User: The target is a DUF1905 domain-containing protein from Rhizobiaceae.

Target sequence: MSATGQVIRFEAEVIRFDGAGGWHAVFLPDDAASEARFFGRPNALGSIAVIVDVNTSSARTSLFPDKQRQSFLLPLNARLRKDAEITAGDRIAVVLTLID

Starting nanobody, numbered sequentially along the chain: QVQLQESGGGLVQAGGSLRLSCAASGTTRKIIVMGWYRQAPGKERELVASIVISGSTNYADSVKGRFTISRDNAKNTVYLQMNSLKPEDTAVYYCAVALLPDSEGDRDYPYWGQGTQVTVSS

Backbone model:
Amino acid sequence: MSATGQVIRFEAEVIRFDGAGGWHAVFLPDDAASEARFFGRPNALGSIAVIVDVNTSSARTSLFPDKQRQSFLLPLNARLRKDAEITAGDRIAVVLTLID
Amino acid sequence: QVQLQESGGGLVQAGGSLRLSCAASGTTRKIIVMGWYRQAPGKERELVASIVISGSTNYADSVKGRFTISRDNAKNTVYLQMNSLKPEDTAVYYCAVALLPDSEGDRDYPYWGQGTQVTVSS
Repeated sequence: MSATGQVIRFEAEVIRFDGAGGWHAVFLPDDAASEARFFGRPNALGSIAVIVDVNTSSARTSLFPDKQRQSFLLPLNARLRKDAEITAGDRIAVVLTLID
Repeated sequence: QVQLQESGGGLVQAGGSLRLSCAASGTTRKIIVMGWYRQAPGKERELVASIVISGSTNYADSVKGRFTISRDNAKNTVYLQMNSLKPEDTAVYYCAVALLPDSEGDRDYPYWGQGTQVTVSS
């Protein structure tokens, strides 16, 4: 797959979750979630492949649907967090490029 | 090499219960979504239930109130408790998982189990 799709920009707070050995994510705010639902190409589990850019760092990952929050979870893996110097509680500017 | 091992299927009378399990192994990547699909003969595979690492769940309308999905993150295992089973629930049930992409080239589409047969007799 290559990046050919819509670009979505938003700010969100980085949240740390203790389960599963600890993990970090942001949730898309309402407008960004609506854009992702409208333009995204979900797979069988509802996930949408994206390229994420934070600061000068880029990574390929996925948006994962969260029905109870009516949004998407964007996980932030350890390498992206290290390269972008992200810690829990930070408010970050995110650029997503949807890919097929 | 992600491997999914389903168990708990079988033959049961209508009104009965079964508990499906699916253990994921062969990976250190976080498993973000775990779920169950089913496919009856001549029908398309449909979502039954899914659960996100955050705890959020999603159910098909046809199973709400009868089926409960849960996960044990320490064991990378997802469960489907199926109560009040009906003949219409007869299908092959497939475990599916979506993992966090951690490096370039990581697969971002779901991994599927081999399926386990559930047959509900009247």

Advisor: All structures and effects discussed here come from computational predictions of the binding interface, not from measurements.

User: What does V52I+S56T+T57Q+V97I do in the first round?

Advisor: It gives a poorer predicted binder, so the starting design remains the template. In CDR2, I52 and T56 both press against the target's D66, and T56 keeps the serine's hydrogen bond to it. Q57 and I97 contribute little contact. Elsewhere, packing against the target's A20, L45 and F64 thins, which may explain the drop, though no single change can be blamed.

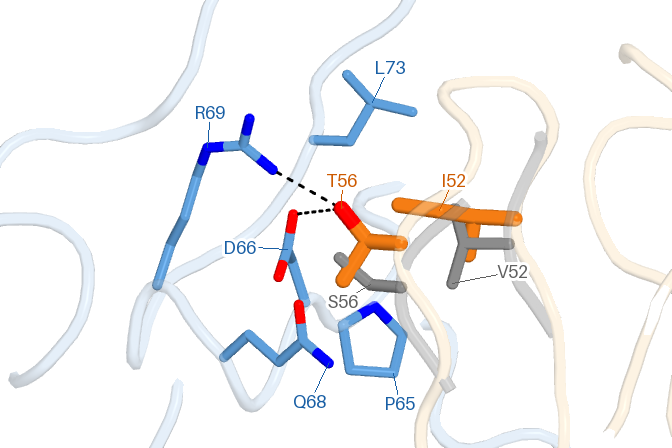
S56T and V52I beside the target's P65, D66 and Q68, with old side chains gray, new ones orange and target residues blue. Dashes in these pictures mark polar contacts in a single prediction; a bond that most other predictions lack is treated as absent in the text.

User: What about I32L+P110V?

Advisor: Predicted affinity is much lower. In the template, I32 in CDR1 rests on the target's F64, and P110 in CDR3 on its N43 and L45. The variant cannot be placed on the target with confidence, so no contacts are available to explain the result.

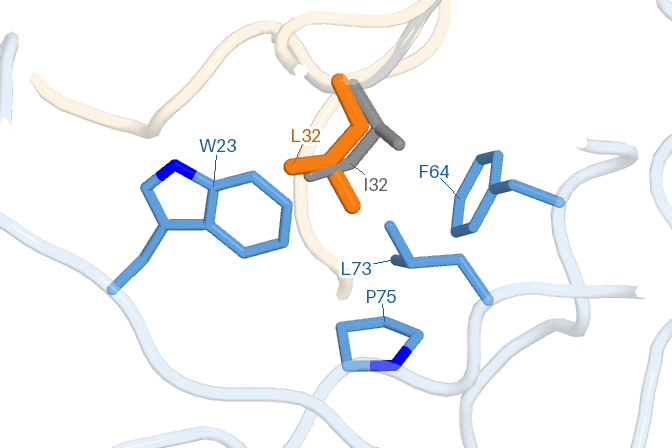
I32L with the target's W23, F64, L73 and P75.

User: And I53V+S56G+N58E+D108W?

Advisor: This set underperforms badly in silico. E58 gains a salt bridge to the target's K67, but V53 no longer reaches its A20 and G56 gives up the hydrogen bond to its D66. In CDR3, W108 trades a salt bridge with the target's R60 for packing on A49. Together, the losses apparently outweigh the gains.

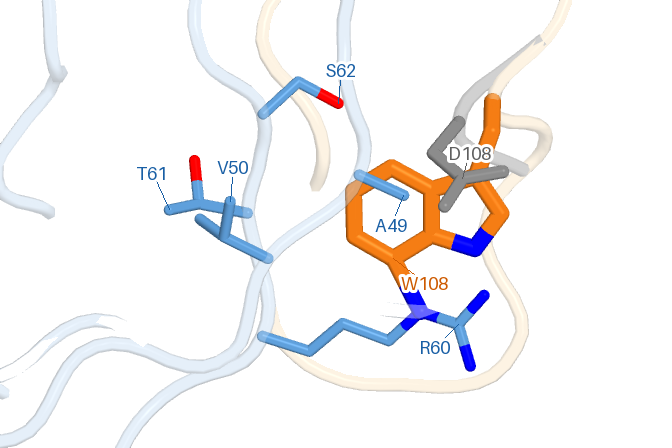
D108W near the target's A49, R60 and S62.

User: How does S56D+L99N fare?

Advisor: It is computed to be unfavorable. S56 hydrogen-bonds to the target's D66, whereas D56 sets a negative charge beside it, despite bonding to the nearby backbone. The binder's S54 also loses its bond to D66. Repulsion is a plausible cause, since binder position 99 only grazes the target's F64 either way, but the changes are not separated.

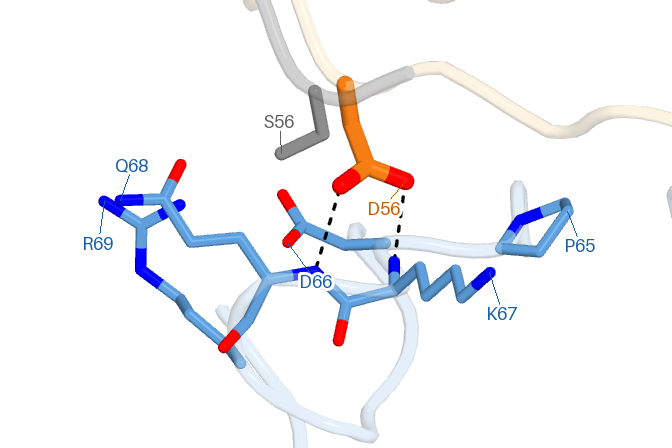
S56D among the target's D66, K67 and Q68.

User: What happens with A96G?

Advisor: Predicted affinity is about the same, and the template keeps its alanine. Removing this methyl group at the base of CDR3 loses most of its contact with the target's L45, which suggests that contact matters little.

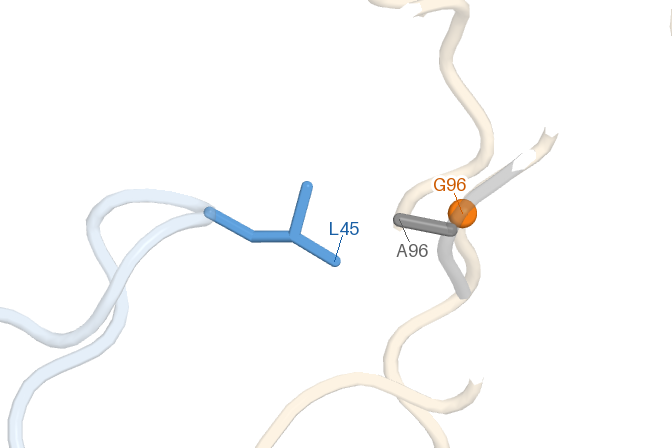
A96G next to the target's L45.

User: What does V33I do?

Advisor: It makes a better predicted binder and becomes the template. In CDR1, V33 lies against the target's L45 and F64, while I33 lies against F64 and P65. The binder's K30 also gains contact with the target's W23, though its Y37 loses packing on A44. The extra carbon probably fills this nonpolar patch more fully while preserving the branched shape.

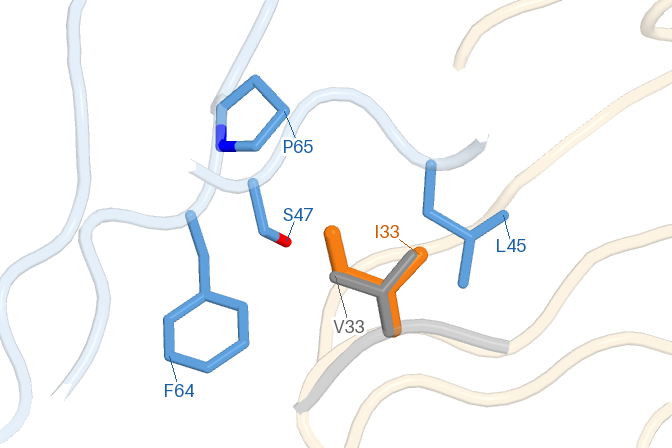
V33I with the target's L45, F64 and P65.

User: And V52T?

Advisor: The change underperforms in silico and is dropped. V52 only brushes the target's P65 and L73, and threonine brushes P65 alone. The binder's S54 also loses its hydrogen bond to the target's D66, so the polar replacement may act indirectly, by unsettling CDR2.

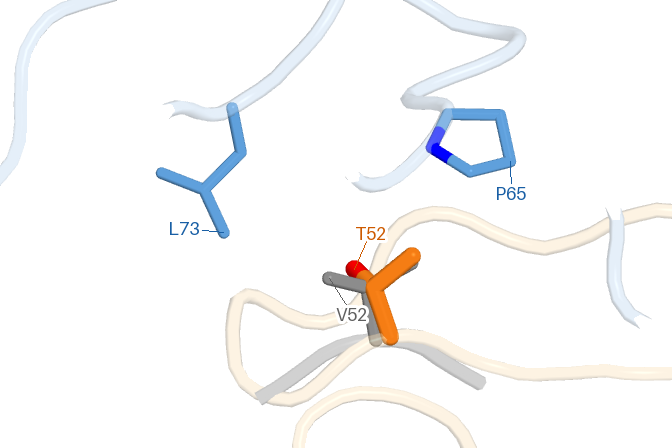
V52T near the target's P65 and L73.

User: What comes of P110Y?

Advisor: A much poorer predicted binder. Tyrosine still touches the target's N43 and L45, but its neighbors rearrange. The binder's D108 loses its backbone hydrogen bond to N43, and its W112 moves from the target's A44 to L45. New contacts, including a bond from the binder's Y109 to N43, evidently fail to compensate. Proline's compact, rigid ring may hold this end of CDR3 in register.

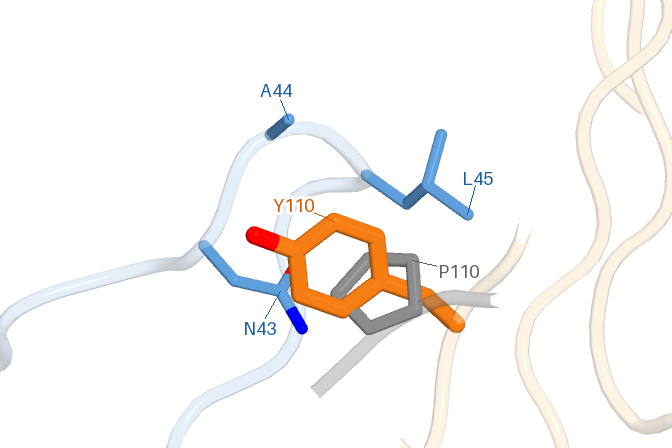
P110Y against the target's N43, A44 and L45.

User: How about I32M+I53F+N58T+D108H?

Advisor: The combination is computed to be strongly unfavorable. M32 exchanges the target's P75 for W23, F53 loses its A20, and T58 stays against its K67. H108 touches the target's A49 but forfeits the salt bridge to R60. The binder's K30 also loses its bonds to the backbone of target A20 and G22. The cost could come from several places.

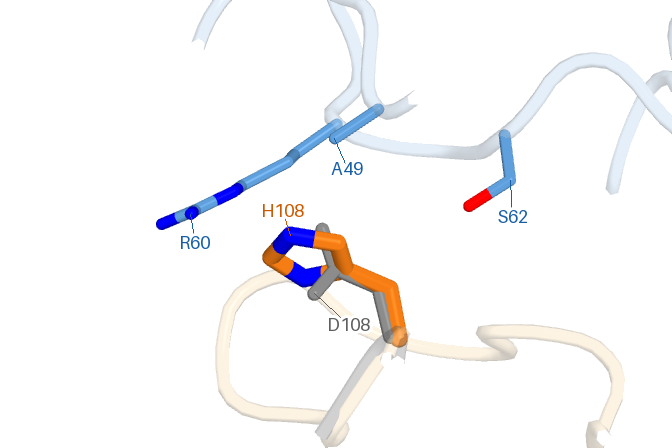
D108H beside the target's A49, R60 and S62.

User: What does S54K do?

Advisor: Predicted affinity falls sharply. In CDR2, S54 sits against the target's W23 and hydrogen-bonds to its D66 and R69. Lysine gives these up to reach the target's F17 and form a salt bridge with D18, while the binder's K30 and I53 lose contacts with the target's G22 and A20. A long, charged side chain seems a poor match for this partly aromatic site.

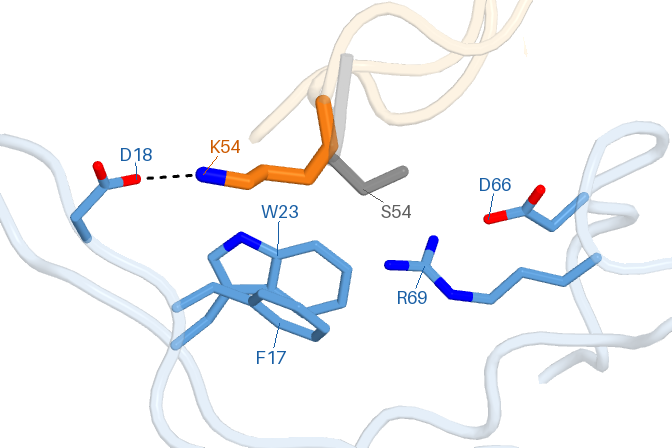
S54K among the target's F17, D18, W23, D66 and R69.

User: And A98V?

Advisor: It underperforms by a wide margin in silico. A98 in CDR3 touches the target's F64, and valine touches both F64 and L45. Contacts are gained elsewhere too, so they do not explain the result. One possibility is that a branched side chain crowds a tight space.

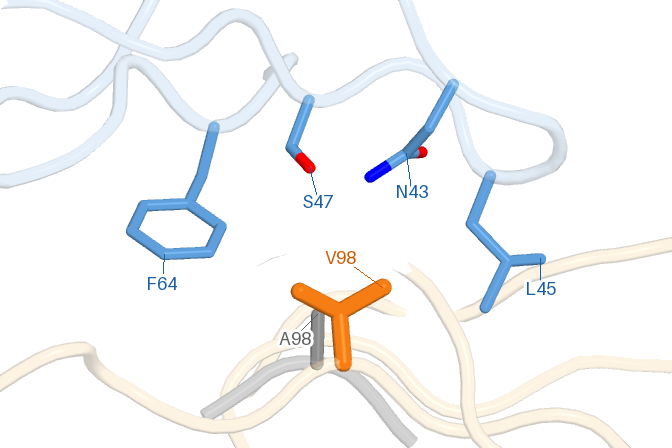
A98V with the target's N43, L45, S47 and F64.

User: What about I32M+A98G?

Advisor: Predicted affinity is higher, and both changes enter the template. M32 keeps the isoleucine's contacts with the target's F64 and P75. G98 leaves F64 and only skims L45, while the binder's I33 gains packing on L45 and its S56 on the target's D66. Given the valine result, less bulk at position 98 may let the surfaces settle together, although flexible methionine could also contribute.

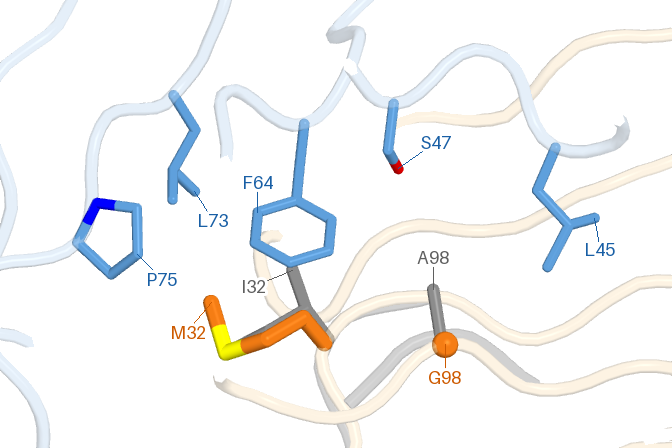
I32M and A98G around the target's L45, F64 and P75.

User: How does N58L+P110Q fare?

Advisor: The pair is a poorer predicted binder. L58 lies against the target's K67 as asparagine does. Q110 keeps contact with the target's L45 and hydrogen-bonds to its N43, but the binder's D108 loses its backbone bond to N43. That echoes P110Y and points toward the missing proline, without clearing N58L.

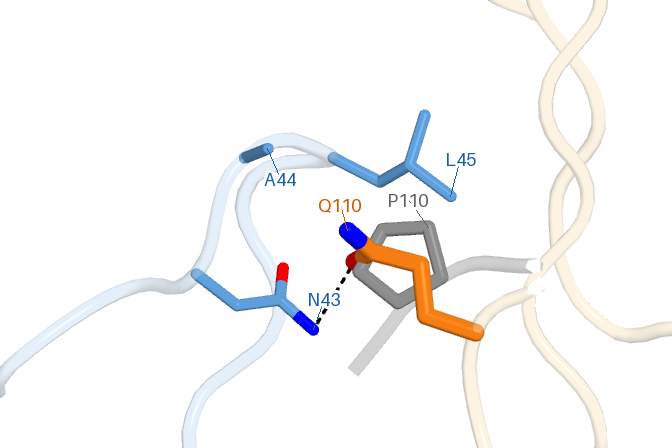
P110Q by the target's N43, A44 and L45.

User: And M32F+S56R+N58Q+P101H?

Advisor: This is computed to be highly unfavorable. In the template, M32 meets the target's F64 and P75, S56 and N58 its D66 to Q68 stretch, and P101 its T61. Every replacement is bulkier, but the variant has no reliably modelled binding position, so the cause remains unclear.

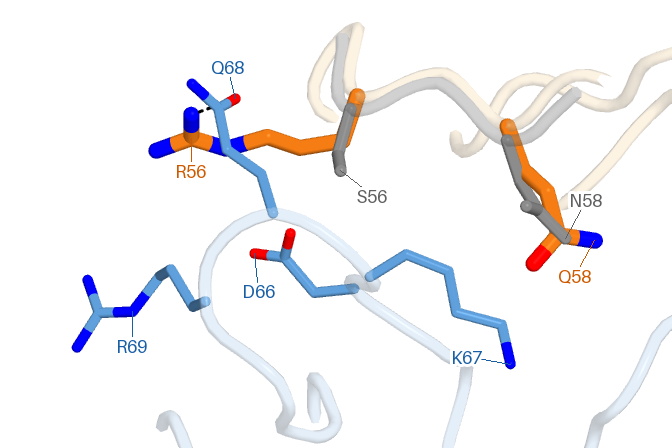
S56R and N58Q along the target's D66, K67, Q68 and R69.

User: What happens with G55L+S56L+P101W+D108H?

Advisor: It performs about level with the template in silico and is not adopted. L55 reaches the target's F17, and L56 swaps hydrogen bonds for packing on its F27, D66 and L73. In CDR3, W101 and H108 spread over a patch that includes the target's M1 and A49, without the salt bridge to R60. Added packing may roughly offset the lost polar contacts.

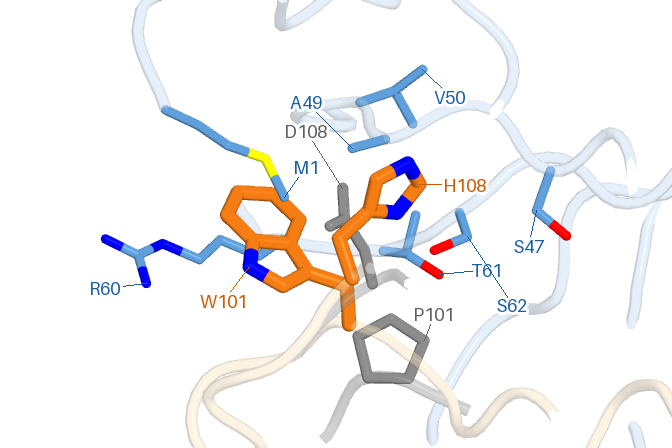
D108H and P101W near the target's M1, S47, A49, R60 and T61.

User: What does K30I+S54I+L100M+Y109E do?

Advisor: It outperforms the template in silico, and all four changes are carried forward. I54 gives up a hydrogen bond to the target's D66 and nestles among its F17, W23, F27 and L73. I30 replaces lysine's bonds to the target backbone with packing on A20 and W23. M100 adds the target's W23 to its P75 contact, while E109, like the tyrosine, hardly meets its N43. Fuller nonpolar burial around W23 is the likely reason, though the credit cannot be divided.

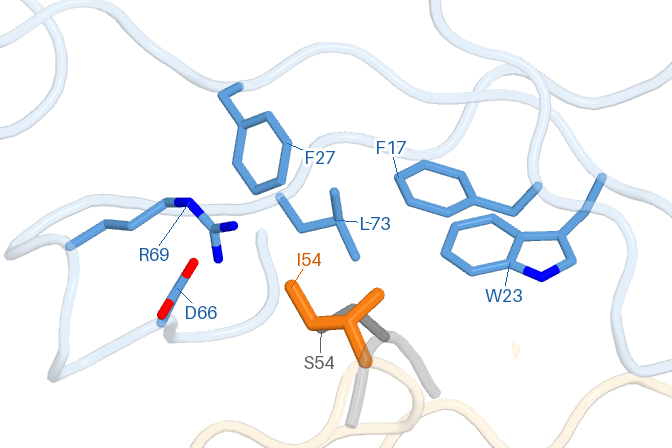
S54I with the target's F17, W23, F27, D66 and L73.

User: And S56A+E109N?

Advisor: Predicted affinity is essentially unchanged, so the template stands. A56 still touches the target's D66 but loses serine's hydrogen bonds to D66, K67 and Q68. Binder position 109 remains marginal to the target's N43. Those bonds appear dispensable here, perhaps because water can satisfy the same groups.

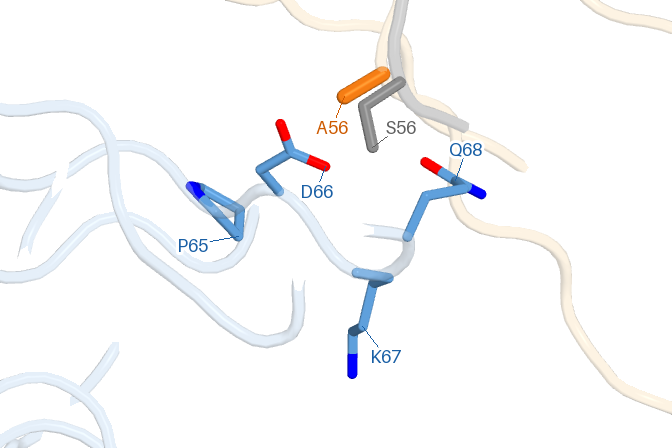
S56A beside the target's D66, K67 and Q68.

User: What about V52T+G55A?

Advisor: The pair is computed to be about neutral and is not kept. T52 grazes the target's P65, A55 makes no consistent contact, and the binder's D108 regains a salt bridge with the target's R60. V52T may cost less than before because position 54 no longer has a hydrogen bond to lose, though G55A could also be compensating.

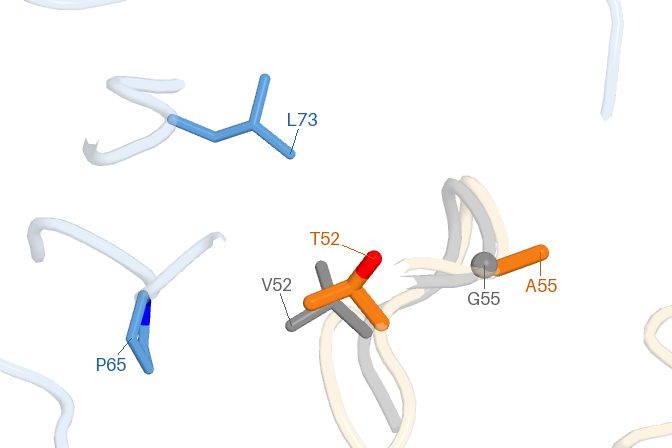
V52T and G55A near the target's P65 and L73.

User: Which design comes out best overall?

Advisor: The template carrying K30I+I32M+V33I+S54I+A98G+L100M+Y109E. It is a far better predicted binder than the start, and its interface is modelled with confidence.

Its sequence is: QVQLQESGGGLVQAGGSLRLSCAASGTTRIIMIMGWYRQAPGKERELVASIVIIGSTNYADSVKGRFTISRDNAKNTVYLQMNSLKPEDTAVYYCAVGLMPDSEGDRDEPYWGQGTQVTVSS

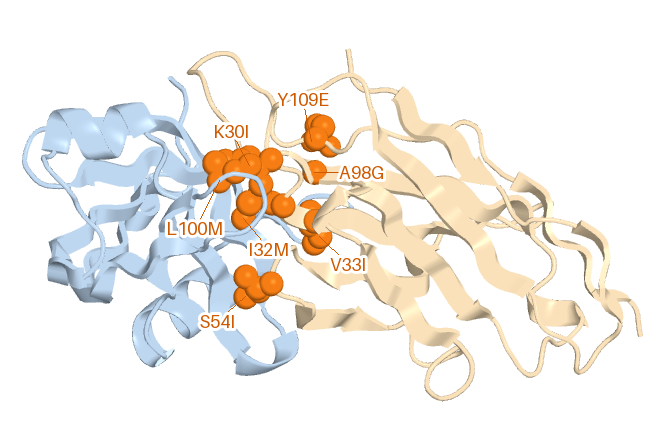
The whole final complex, with the target pale blue, the binder pale orange and side chains that differ from the start as orange spheres.

User: What does this target want from a binder?

Advisor: The predictions favor well-fitted nonpolar side chains on two adjoining patches. Around the target's W23, these are the binder's I30, I53, I54 and M100, with I54 also reaching F17, F27 and L73. Around the target's F64, they are the binder's M32, I33 and P101. Of the changes kept, only V33I shows its benefit alone.

They also favor a very small residue at binder position 98 and proline at 110, where CDR3 meets the target's N43 and L45 and the framework's Y37 and W112 hold its A44. The polar edge seems more forgiving, since the hydrogen bonds of binder S56 and the salt bridge of binder D108 can be given up in some combinations.

The clearest things to avoid, by these predictions, are lysine at binder position 54, valine at 98 and tyrosine at 110. A negative charge beside the target's D66 is also suspect. Extra contacts alone do not ensure higher predicted affinity, especially when they displace those of neighboring residues.